# An antibody Fv against a DUF1232 domain-containing protein

The target is a DUF1232 domain-containing protein from Alphaproteobacteria.

Target sequence: MTNPSTPTLKVEFELSESDLAFFRDRLDKAREDRADLDESRITAGVADMISKALASNPPEFVRSRLGQLGPLIGMLDDADWKLEGEDRERVLNALAYFSDPEDLIPDATPGIGYVDDAIMIELVAGGLAPELEAYADFVAHREDLKTPEATEMPPLEDVRKVMQNRMRRRRGRAKAGGSWGHSTGSVHHYF

Starting Fv: VH: QVQLLQSGAELVRPGASVTLSCKASGYTFTDYAMHWVKQTPVRGLDWIGAFVPIADLSASNQKVKGRAILTADKSSSTAYMELRSLTSEDSAVYYCTRDRNGTDKDVWGTGTTVTVSS VL: DVLMTQTPLSLPVSLGGQASISCRSSQSLLYGNTYDLLEWYLQKPGQSPKLLIYKVSNRASGVPDRFSGSGSGTDFTLKISRVETEDLGVYYCFQSRQLPYTFGGGTKLEIK

Predicted structure:
């Protein structure tokens, strides 16, 4: 394609507190329905959902967001990251919604149903942004340790502790419910 | 054309590990999940697991729990299955297959025969 | 696990005749209230499996219209009209509704 002026459509909208309550209620219901399931059932259900959704060849805005769920599963399974306790439960609870197709927002019309699910992924990823950022930095450091120039880099165990402490501090600020005095129009940490 | 080229036959001892490869061509590797299927004369076809490249994510059958590690190299469009702690029950033909629509496995590899013998 | 039961195990047929293969699942294969996740594969001797039918009744590209699938829920059927020599081999049903995914035991189609 040689025409750089091919138009794209950008859609932007703000979710009200009542709109967010709708999505939050569905996340809460899924968490309650999954309270007795073991981790392997939740993670396998999410992997199955992602696989099926990707195989339907969805639009790029959905595909890219489905990819955001992968690191959440990855950090649960990463033996070096050693995610445990409340930190682990937060990730499992956030994933519970995606582990059962019956919980997904139904829509017979392709595209529209994808928008609802993309919103839910954004809410989950946004609510776990401290976890995702800390884990991504940890993984990047682990890869850097594999190079010959890594002899003076911090040991992986020390980096894990630093990243997880940072994660918890950022999460604590969000849980404290600090007033938002900034511009609106984006999804913020609801977890 | 879409092709899945599998690595050659493996003869291994009990307790060892083996890594099978499946090189994809003719499509965008990260757009589709890759599945692995085991075949023996007695049990027929058994699903082993799947890897989802865009999410860097795998799921596997509990029968192989902890022993099967599914990975991929996106830059070479190659899927891998490492099977650890082999026993004679792991002697089989192993196929990779592409999941086109979440509802069908439209392309299959040629299969890799693994023989586990003491 | 979802148990997939195929019958018969062996199905002798005359060239030009009809064949019917049954697949029964221990649980519903309905996904999202929209379609059943049931597929049919044919494996000819010395070859890899090949997709025939997906979502119960949809023929894969290049599959002749003498192959047809039907059923819903837990009971599914593959029918082959006017059987030809290239149809011989082992037929498998497969469910991808619930992990772990499972195959039926296979049905060998052979000439009388």
């Amino acid at each position: 394609m040689t025409n750089p002026s091919t138009p794209t459509l950008k859609v932007e909208f703000e979710l009200s507190e009542s709109d967010l309550a709708f999505f939050r209620d569905r996340l809460d219901k899924a968490r309650e329905d999954r309270a007795d399931l073991d981790e392997s059932r939740i993670t396998a259900g999410v992997a199955d959902m992602i696989s099926k959704a990707l195989a339907s060849n969805p639009p790029e805005f959905v595909r890219s967001r489905l990819g955001q769920l992968g690191p959440l599963i990855g950090m649960l399974d990463d033996a070096d990251w050693k995610l445990e306790g409340e930190d682990r439960e937060r990730v499992l609870n956030a994933l519970a919604y995606f582990s059962d197709p019956e919980d997904l927002i139904p829509d017979a019309t392709p595209g529209i149903g994808y928008v609802d699910d993309a919103i839910m992924i954004e809410l989950v990823a946004g609510g776990l942004a401290p976890e995702l950022e800390a884990y991504a930095d940890f993984v990047a450091h682990r890869e850097d340790l594999k190079t010959p120039e890594a002899t003076e880099m911090p040991p992986l165990e020390d980096v894990r502790k630093v990243m997880q402490n940072r994660m918890r501090r950022r999460r604590g600020r969000a849980k404290a419910g600090g007033s938002w005095g900034h511009s609106t129009g984006s999804v913020h940490h609801y977890f | 054309q879409v092709q899945l080229l599998q690595s050659g036959a493996e003869l291994v001892r009990p307790g060892a590990s083996v890594t099978l490869s499946c090189k994809a061509s003719g499509y965008t590797f990260t757009d589709y999940a890759m599945h692995w299927v085991k075949q023996t004369p007695v049990r027929g076809l058994d699903w082993i697991g799947a890897f989802v490249p865009i999410a860097d994510l795998s799921a596997s059958n509990q029968k192989v729990k902890g022993r099967a590690i599914l990975t991929a190299d996106k830059s070479s469009s190659t899927a891998y299955m490492e099977l650890r702690s082999l026993t004679s029950e792991d002697s089989a033909v192993y196929y990779c297959t592409r999941d086109r629509n979440g509802t069908d496995k439209d392309v299959w590899g040629t299969g890799t025969t693994v023989t586990v013998s003491s | 696990d979802v148990l997939m039961t195929q019958t018969p195990l062996s199905l002798p047929v005359s060239l030009g005749g009809q064949a019917s293969i049954s697949c029964r699942s221990s649980q519903s294969l309905l996904y999202g209230n929209t379609y059943d996740l049931l597929e049919w594969y044919l494996q000819k001797p010395g070859q890899s499996p090949k997709l025939l039918i997906y979502k119960v009744s949809n023929r894969a590209s290049g599959v002749p219209d003498r192959f047809s699938g039907s059923g819903s829920g837990t009971d599914f059927t593959l029918k082959i009209s006017r059987v030809e020599t290239e149809d011989l081999g082992v037929y498998y049903c497969f469910q991808s509704r619930q992990l772990p995914y499972t195959f039926g035991g296979g049905t060998k189609l052979e000439i009388k």

All structures here are modelled, so every effect on binding is a prediction rather than a measurement.

## The heavy-chain loops CDR-H2 and CDR-H3

Round 1 makes H:L57I/H:N101D (H: and L: mark the heavy and light chains, target residues have no prefix, and each chain is numbered sequentially). Predicted binding suffers badly. In the parent, the best design so far, H:L57 rests against A47 and I73, while H:N101 grazes A55 and S56. The variant cannot be placed reliably on the target, so neither the altered branching nor the new charge can be singled out. Both edits are dropped.

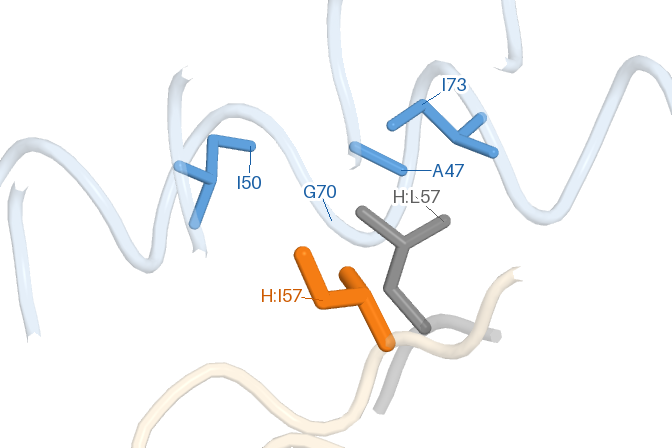
H:L57I near A47, I50, G70 and I73, with the old side chain gray, the new one orange and target residues blue. Throughout, dashed lines are the polar contacts of just the one model drawn; the text follows the consensus of the predictions, so the two can differ.

Round 2 checks H:S58P/H:G102L in silico, and it looks like a major upgrade. H:P58 only brushes A47, as the serine did. Light contact at H:102 moves from K52 and A55 to S56 and N57, and neighbouring H:N101 settles against N57. Adding proline and replacing glycine both restrict the backbone, which may steady the loops, though neither edit is tested alone. This variant becomes the parent.

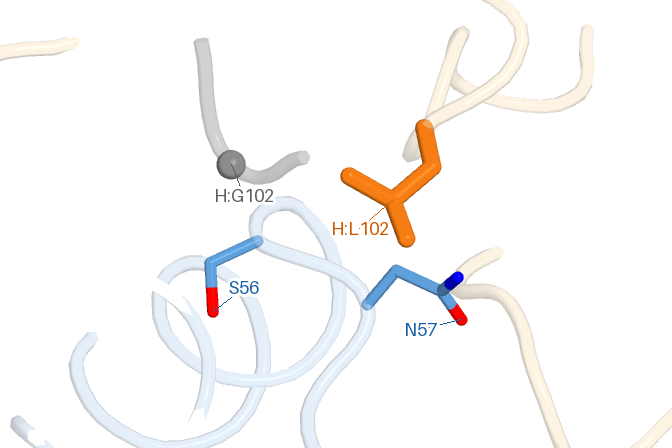
H:G102L beside target residues S56 and N57.

In round 3, H:R100D/H:N101G is expected to leave binding about as it is. H:100 skims A55 with either charge, and glycine at H:101 gives up the contact with N57. Neither side chain seems essential here, unless the effects cancel. The parent stays.

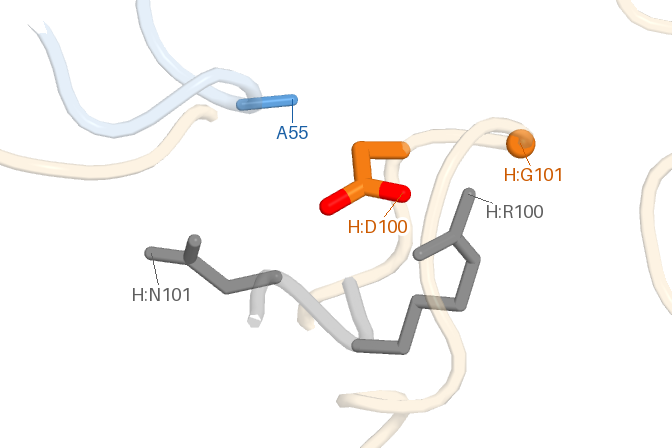
H:R100D/H:N101G with target residue A55.

## CDR-H3 and the light-chain loops

With H:L102Y/L:Y31E in round 4, modelled binding suffers greatly. L:Y31 lies against K52 and P101, whereas glutamate keeps only a faint contact with P101 and forms no salt bridge to the lysine. H:Y102 grazes A55 instead of S56 and N57. K52 also loses its hydrogen bond with L:Y101 and gains one to the backbone of L:R97. A flat ring may suit the proline and the lysine's hydrocarbon stem better than a charge does, but the bulkier H:Y102 could share the blame. Neither edit is kept.

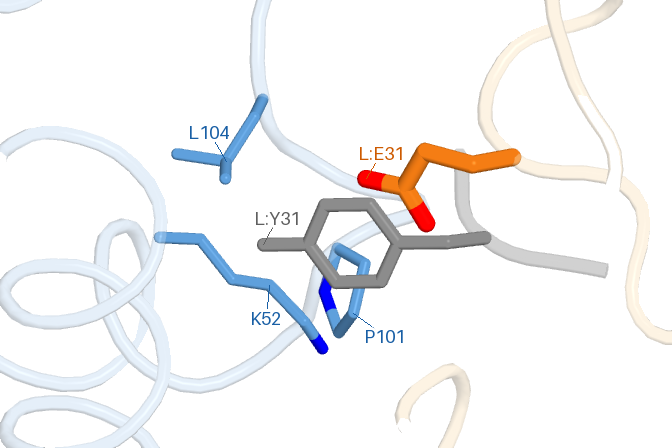
L:Y31E with target residues K52, P101 and L104.

Checked in silico, L:N58D/L:Q98G in round 5 looks like an upgrade. Neither position, in CDR-L2 and CDR-L3 respectively, makes lasting contact with the target before or after, so the contacts do not explain the gain. Both edits pass into the parent.

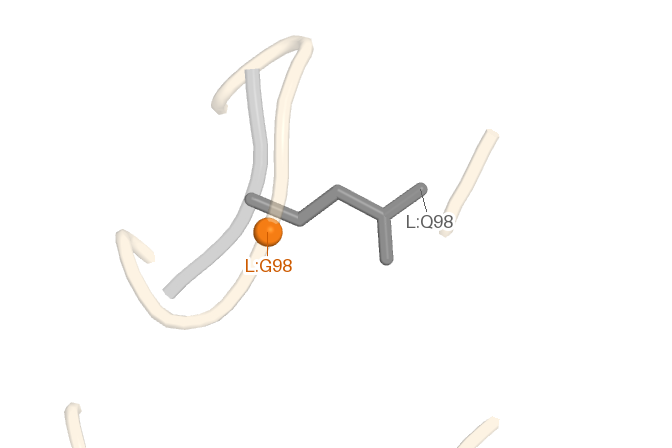
L:Q98G, with no target residue near enough to draw.

In round 6, H:L102G/H:T103S is expected to weaken binding. In the current parent, H:L102 leans on S56 and shares a backbone-to-backbone hydrogen bond with A55, while H:T103 just reaches N57. Both replacements disengage, and the contacts of H:N101 with N57 and H:I54 with G67 go too. Glycine can make the same backbone bond in principle, so its loss suggests that the larger side chains help position the loop. The edits are discarded.

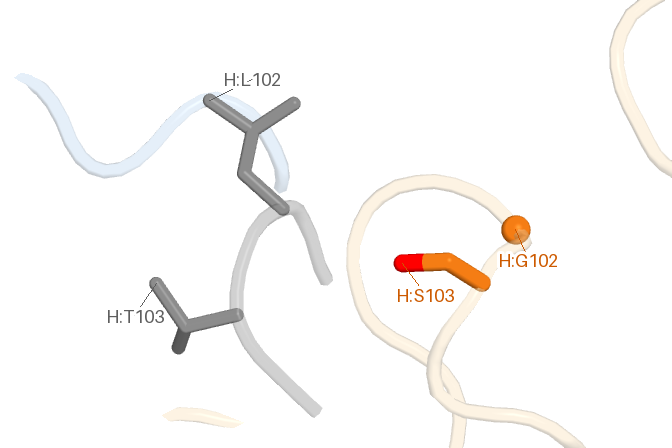
H:L102G/H:T103S in close-up, with no target residues drawn.

## The helical face from A44 to G67

Round 7 brings H:I54D/H:L102V, and predicted binding falls steeply. H:I54 in CDR-H2 fits against R63 and G67. Aspartate forms a salt bridge with R63 but leaves G67, and H:D31 no longer nestles against that arginine. H:V102 loses the backbone bond to A55, and H:L57 replaces H:V52 in contacting I50. The new salt bridge apparently cannot offset the losses, perhaps because partly burying a charge is itself costly. The parent stands.

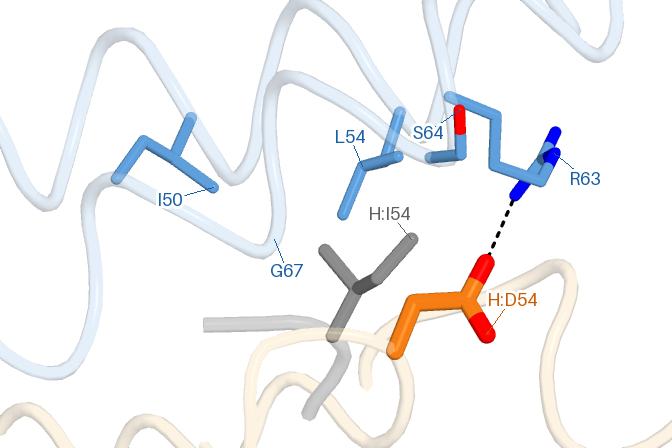
H:I54D among target residues I50, L54, R63, S64 and G67.

Round 8 models H:A33G/H:I54E, which looks like a severe downgrade. In the parent, H:A33 in CDR-H1 sits against S51, and H:I54 spans R63 and G67. The variant has no dependable bound structure. Removing a fitted methyl group and bringing a charge near the nonpolar I50 and L54 are both plausible causes. Neither edit is retained.

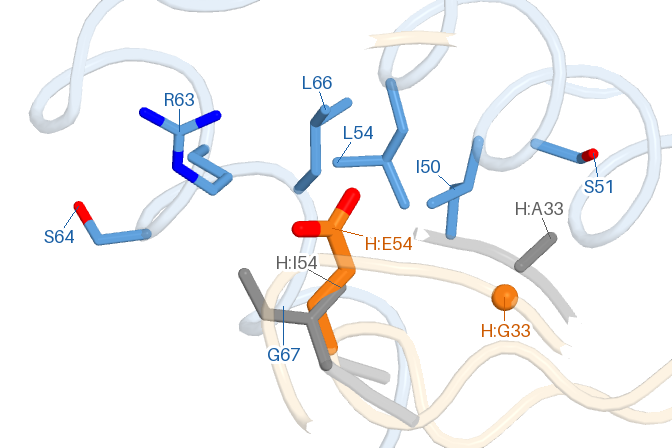
H:A33G/H:I54E with target residues including I50, S51, L54, R63 and G67.

In round 9, H:A59I/L:L99M is expected to weaken binding sharply. Isoleucine meets A47 more fully than alanine does, but methionine keeps only D48 where L:L99 covers A44 and D48. Farther away, H:I54 leaves G67 and H:N101 leaves N57. The reshaped side chains may shift the whole Fv, so that a closer local fit costs contacts elsewhere. The parent is unchanged.

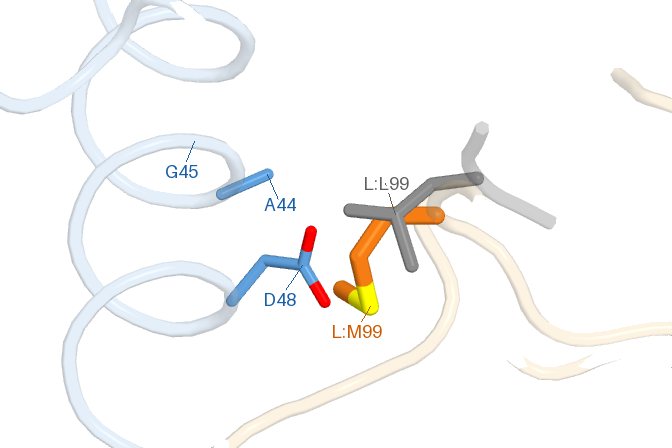
L:L99M beside target residues A44, G45 and D48.

With H:A33D alone in round 10, computed binding suffers heavily. The parent's alanine lies against S51, and no reliable complex emerges with aspartate. This spot probably lacks the room, or the access to water, that a carboxylate needs. Alanine stays.

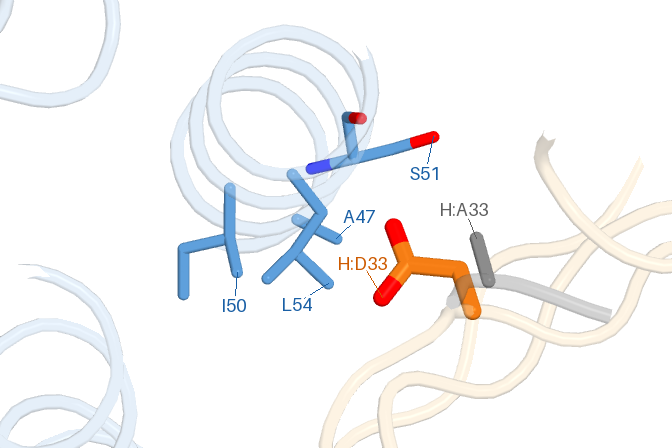
H:A33D with target residues A47, I50, S51 and L54.

## The light chain at D48 and K52

Round 11 checks L:Y101V in silico, and it looks like a downgrade. This CDR-L3 tyrosine presses against D48 and hydrogen-bonds to both D48 and K52. Valine, short and nonpolar, reaches neither. New contacts appear elsewhere, including hydrogen bonds from H:N101 to the L54 backbone and between the L:R97 backbone and K52, but they do not seem to compensate. Tyrosine is retained.

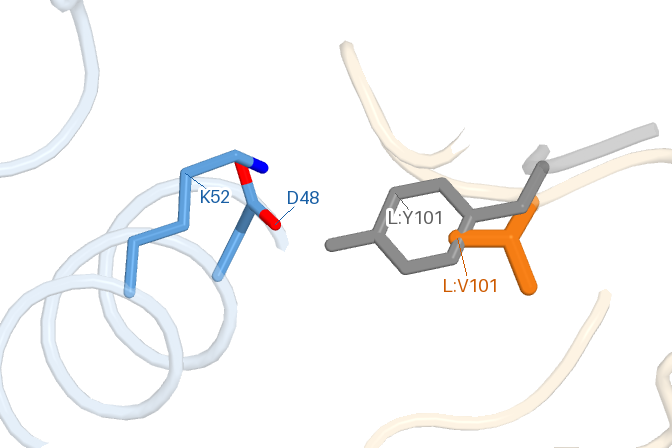
L:Y101V facing target residues D48 and K52.

In round 12, L:L37I/L:Y101F is expected to weaken binding. L:I37 touches K52 as the leucine does, and phenylalanine keeps the ring against D48, but the hydrogen bonds disappear with the hydroxyl. Together with round 11, this suggests that the ring alone is insufficient, although L:L37I may contribute. Both edits are set aside.

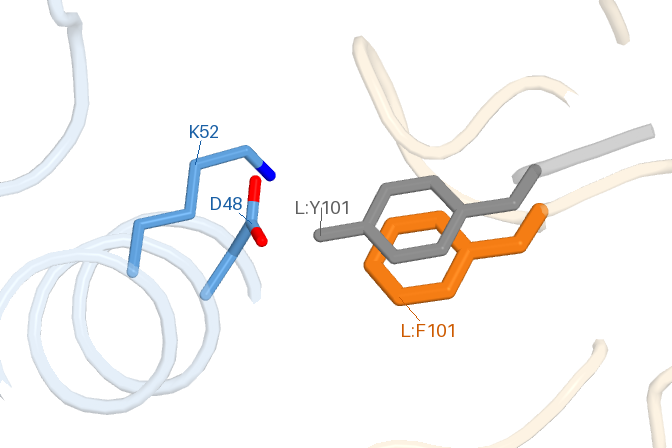
L:Y101F facing target residues D48 and K52.

## The heavy chain across the helices and N57

Round 13 makes H:I54T/H:T103F, and predicted binding suffers severely. A smaller, polar residue replaces the isoleucine at R63 and G67, and a large ring replaces the threonine that brushes N57. No trustworthy bound arrangement results. Every polar replacement of H:I54 fares poorly, consistent with a need for nonpolar bulk, but each comes with a second edit. The parent remains.

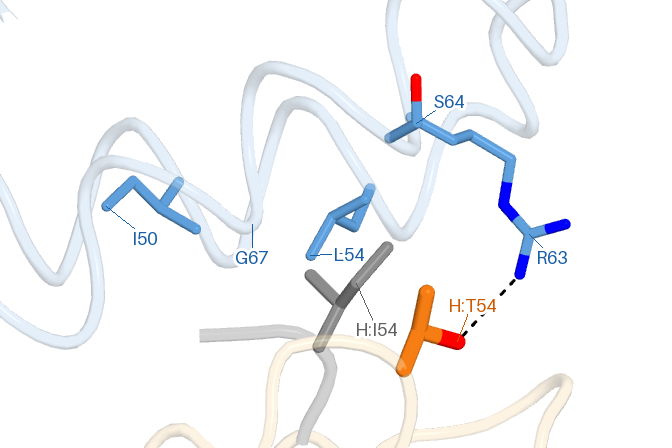
H:I54T among target residues I50, L54, R63, S64 and G67.

Checked in silico, H:V52L in round 14 looks like an upgrade. Valine contacts only I50, whereas leucine, one carbon longer, reaches A47, I50 and S51. H:T103 also gains a hydrogen bond to N57. The gain belongs to this single edit, probably because it fills space along the helix without burying a polar group. It is carried forward.

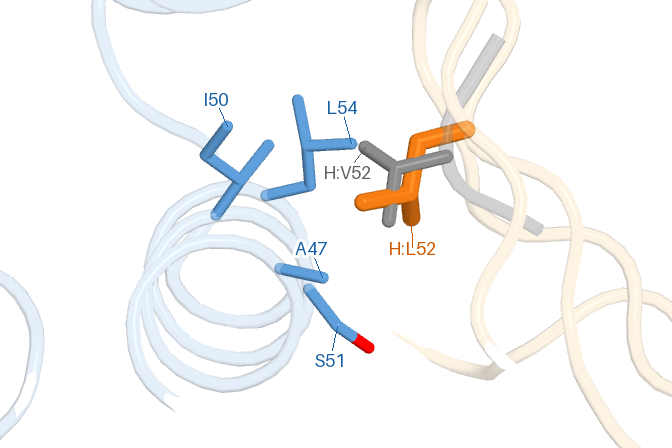
H:V52L with target residues A47, I50, S51 and L54.

## The whole interface

The best design carries H:V52L/H:S58P/H:G102L/L:N58D/L:Q98G. It has a confidently modelled interface and is predicted to bind far better than the starting Fv.

Final Fv: VH: QVQLLQSGAELVRPGASVTLSCKASGYTFTDYAMHWVKQTPVRGLDWIGAFLPIADLPASNQKVKGRAILTADKSSSTAYMELRSLTSEDSAVYYCTRDRNLTDKDVWGTGTTVTVSS VL: DVLMTQTPLSLPVSLGGQASISCRSSQSLLYGNTYDLLEWYLQKPGQSPKLLIYKVSDRASGVPDRFSGSGSGTDFTLKISRVETEDLGVYYCFQSRGLPYTFGGGTKLEIK

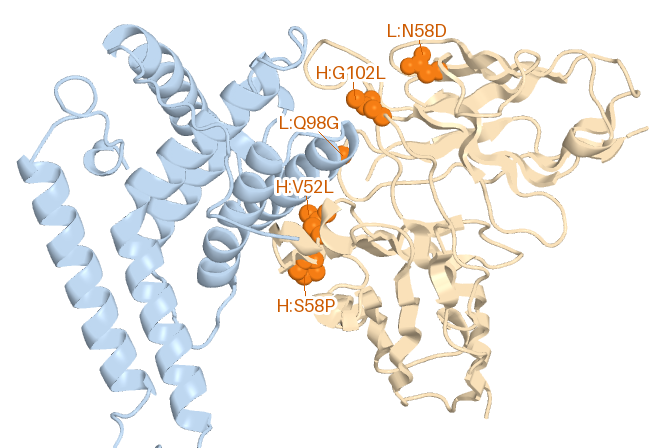
The final complex, with the target pale blue, the binder pale orange and side chains that differ from the start as orange spheres.

Against the target's helices, the predictions favor nonpolar side chains of well-matched size: leucine at H:52 over A47, I50 and S51, isoleucine at H:54 against L54 and R63, leucine at H:57 against A47 and I73, and a small alanine at H:33. H:D31 adds a salt bridge to R63. Along A55 to N57, they favor leucine at H:102, with its backbone bond to A55, and threonine at H:103.

On the light chain, the favored set is tyrosine at L:101 to hydrogen-bond to D48, an aromatic ring at L:31 against K52 and P101, and leucines at L:37 and L:99, with the L:S96 backbone holding K52. H:P58, L:D58 and L:G98 arrive in beneficial pairs, but their individual roles are unresolved.

The predictions argue most directly against aspartate at H:33 and against trading the L:101 tyrosine for a short nonpolar residue. Less certainly, since the edits come in pairs, they discourage polar residues at H:54, glutamate at L:31, extra bulk at H:59 or H:103, and replacing H:L102.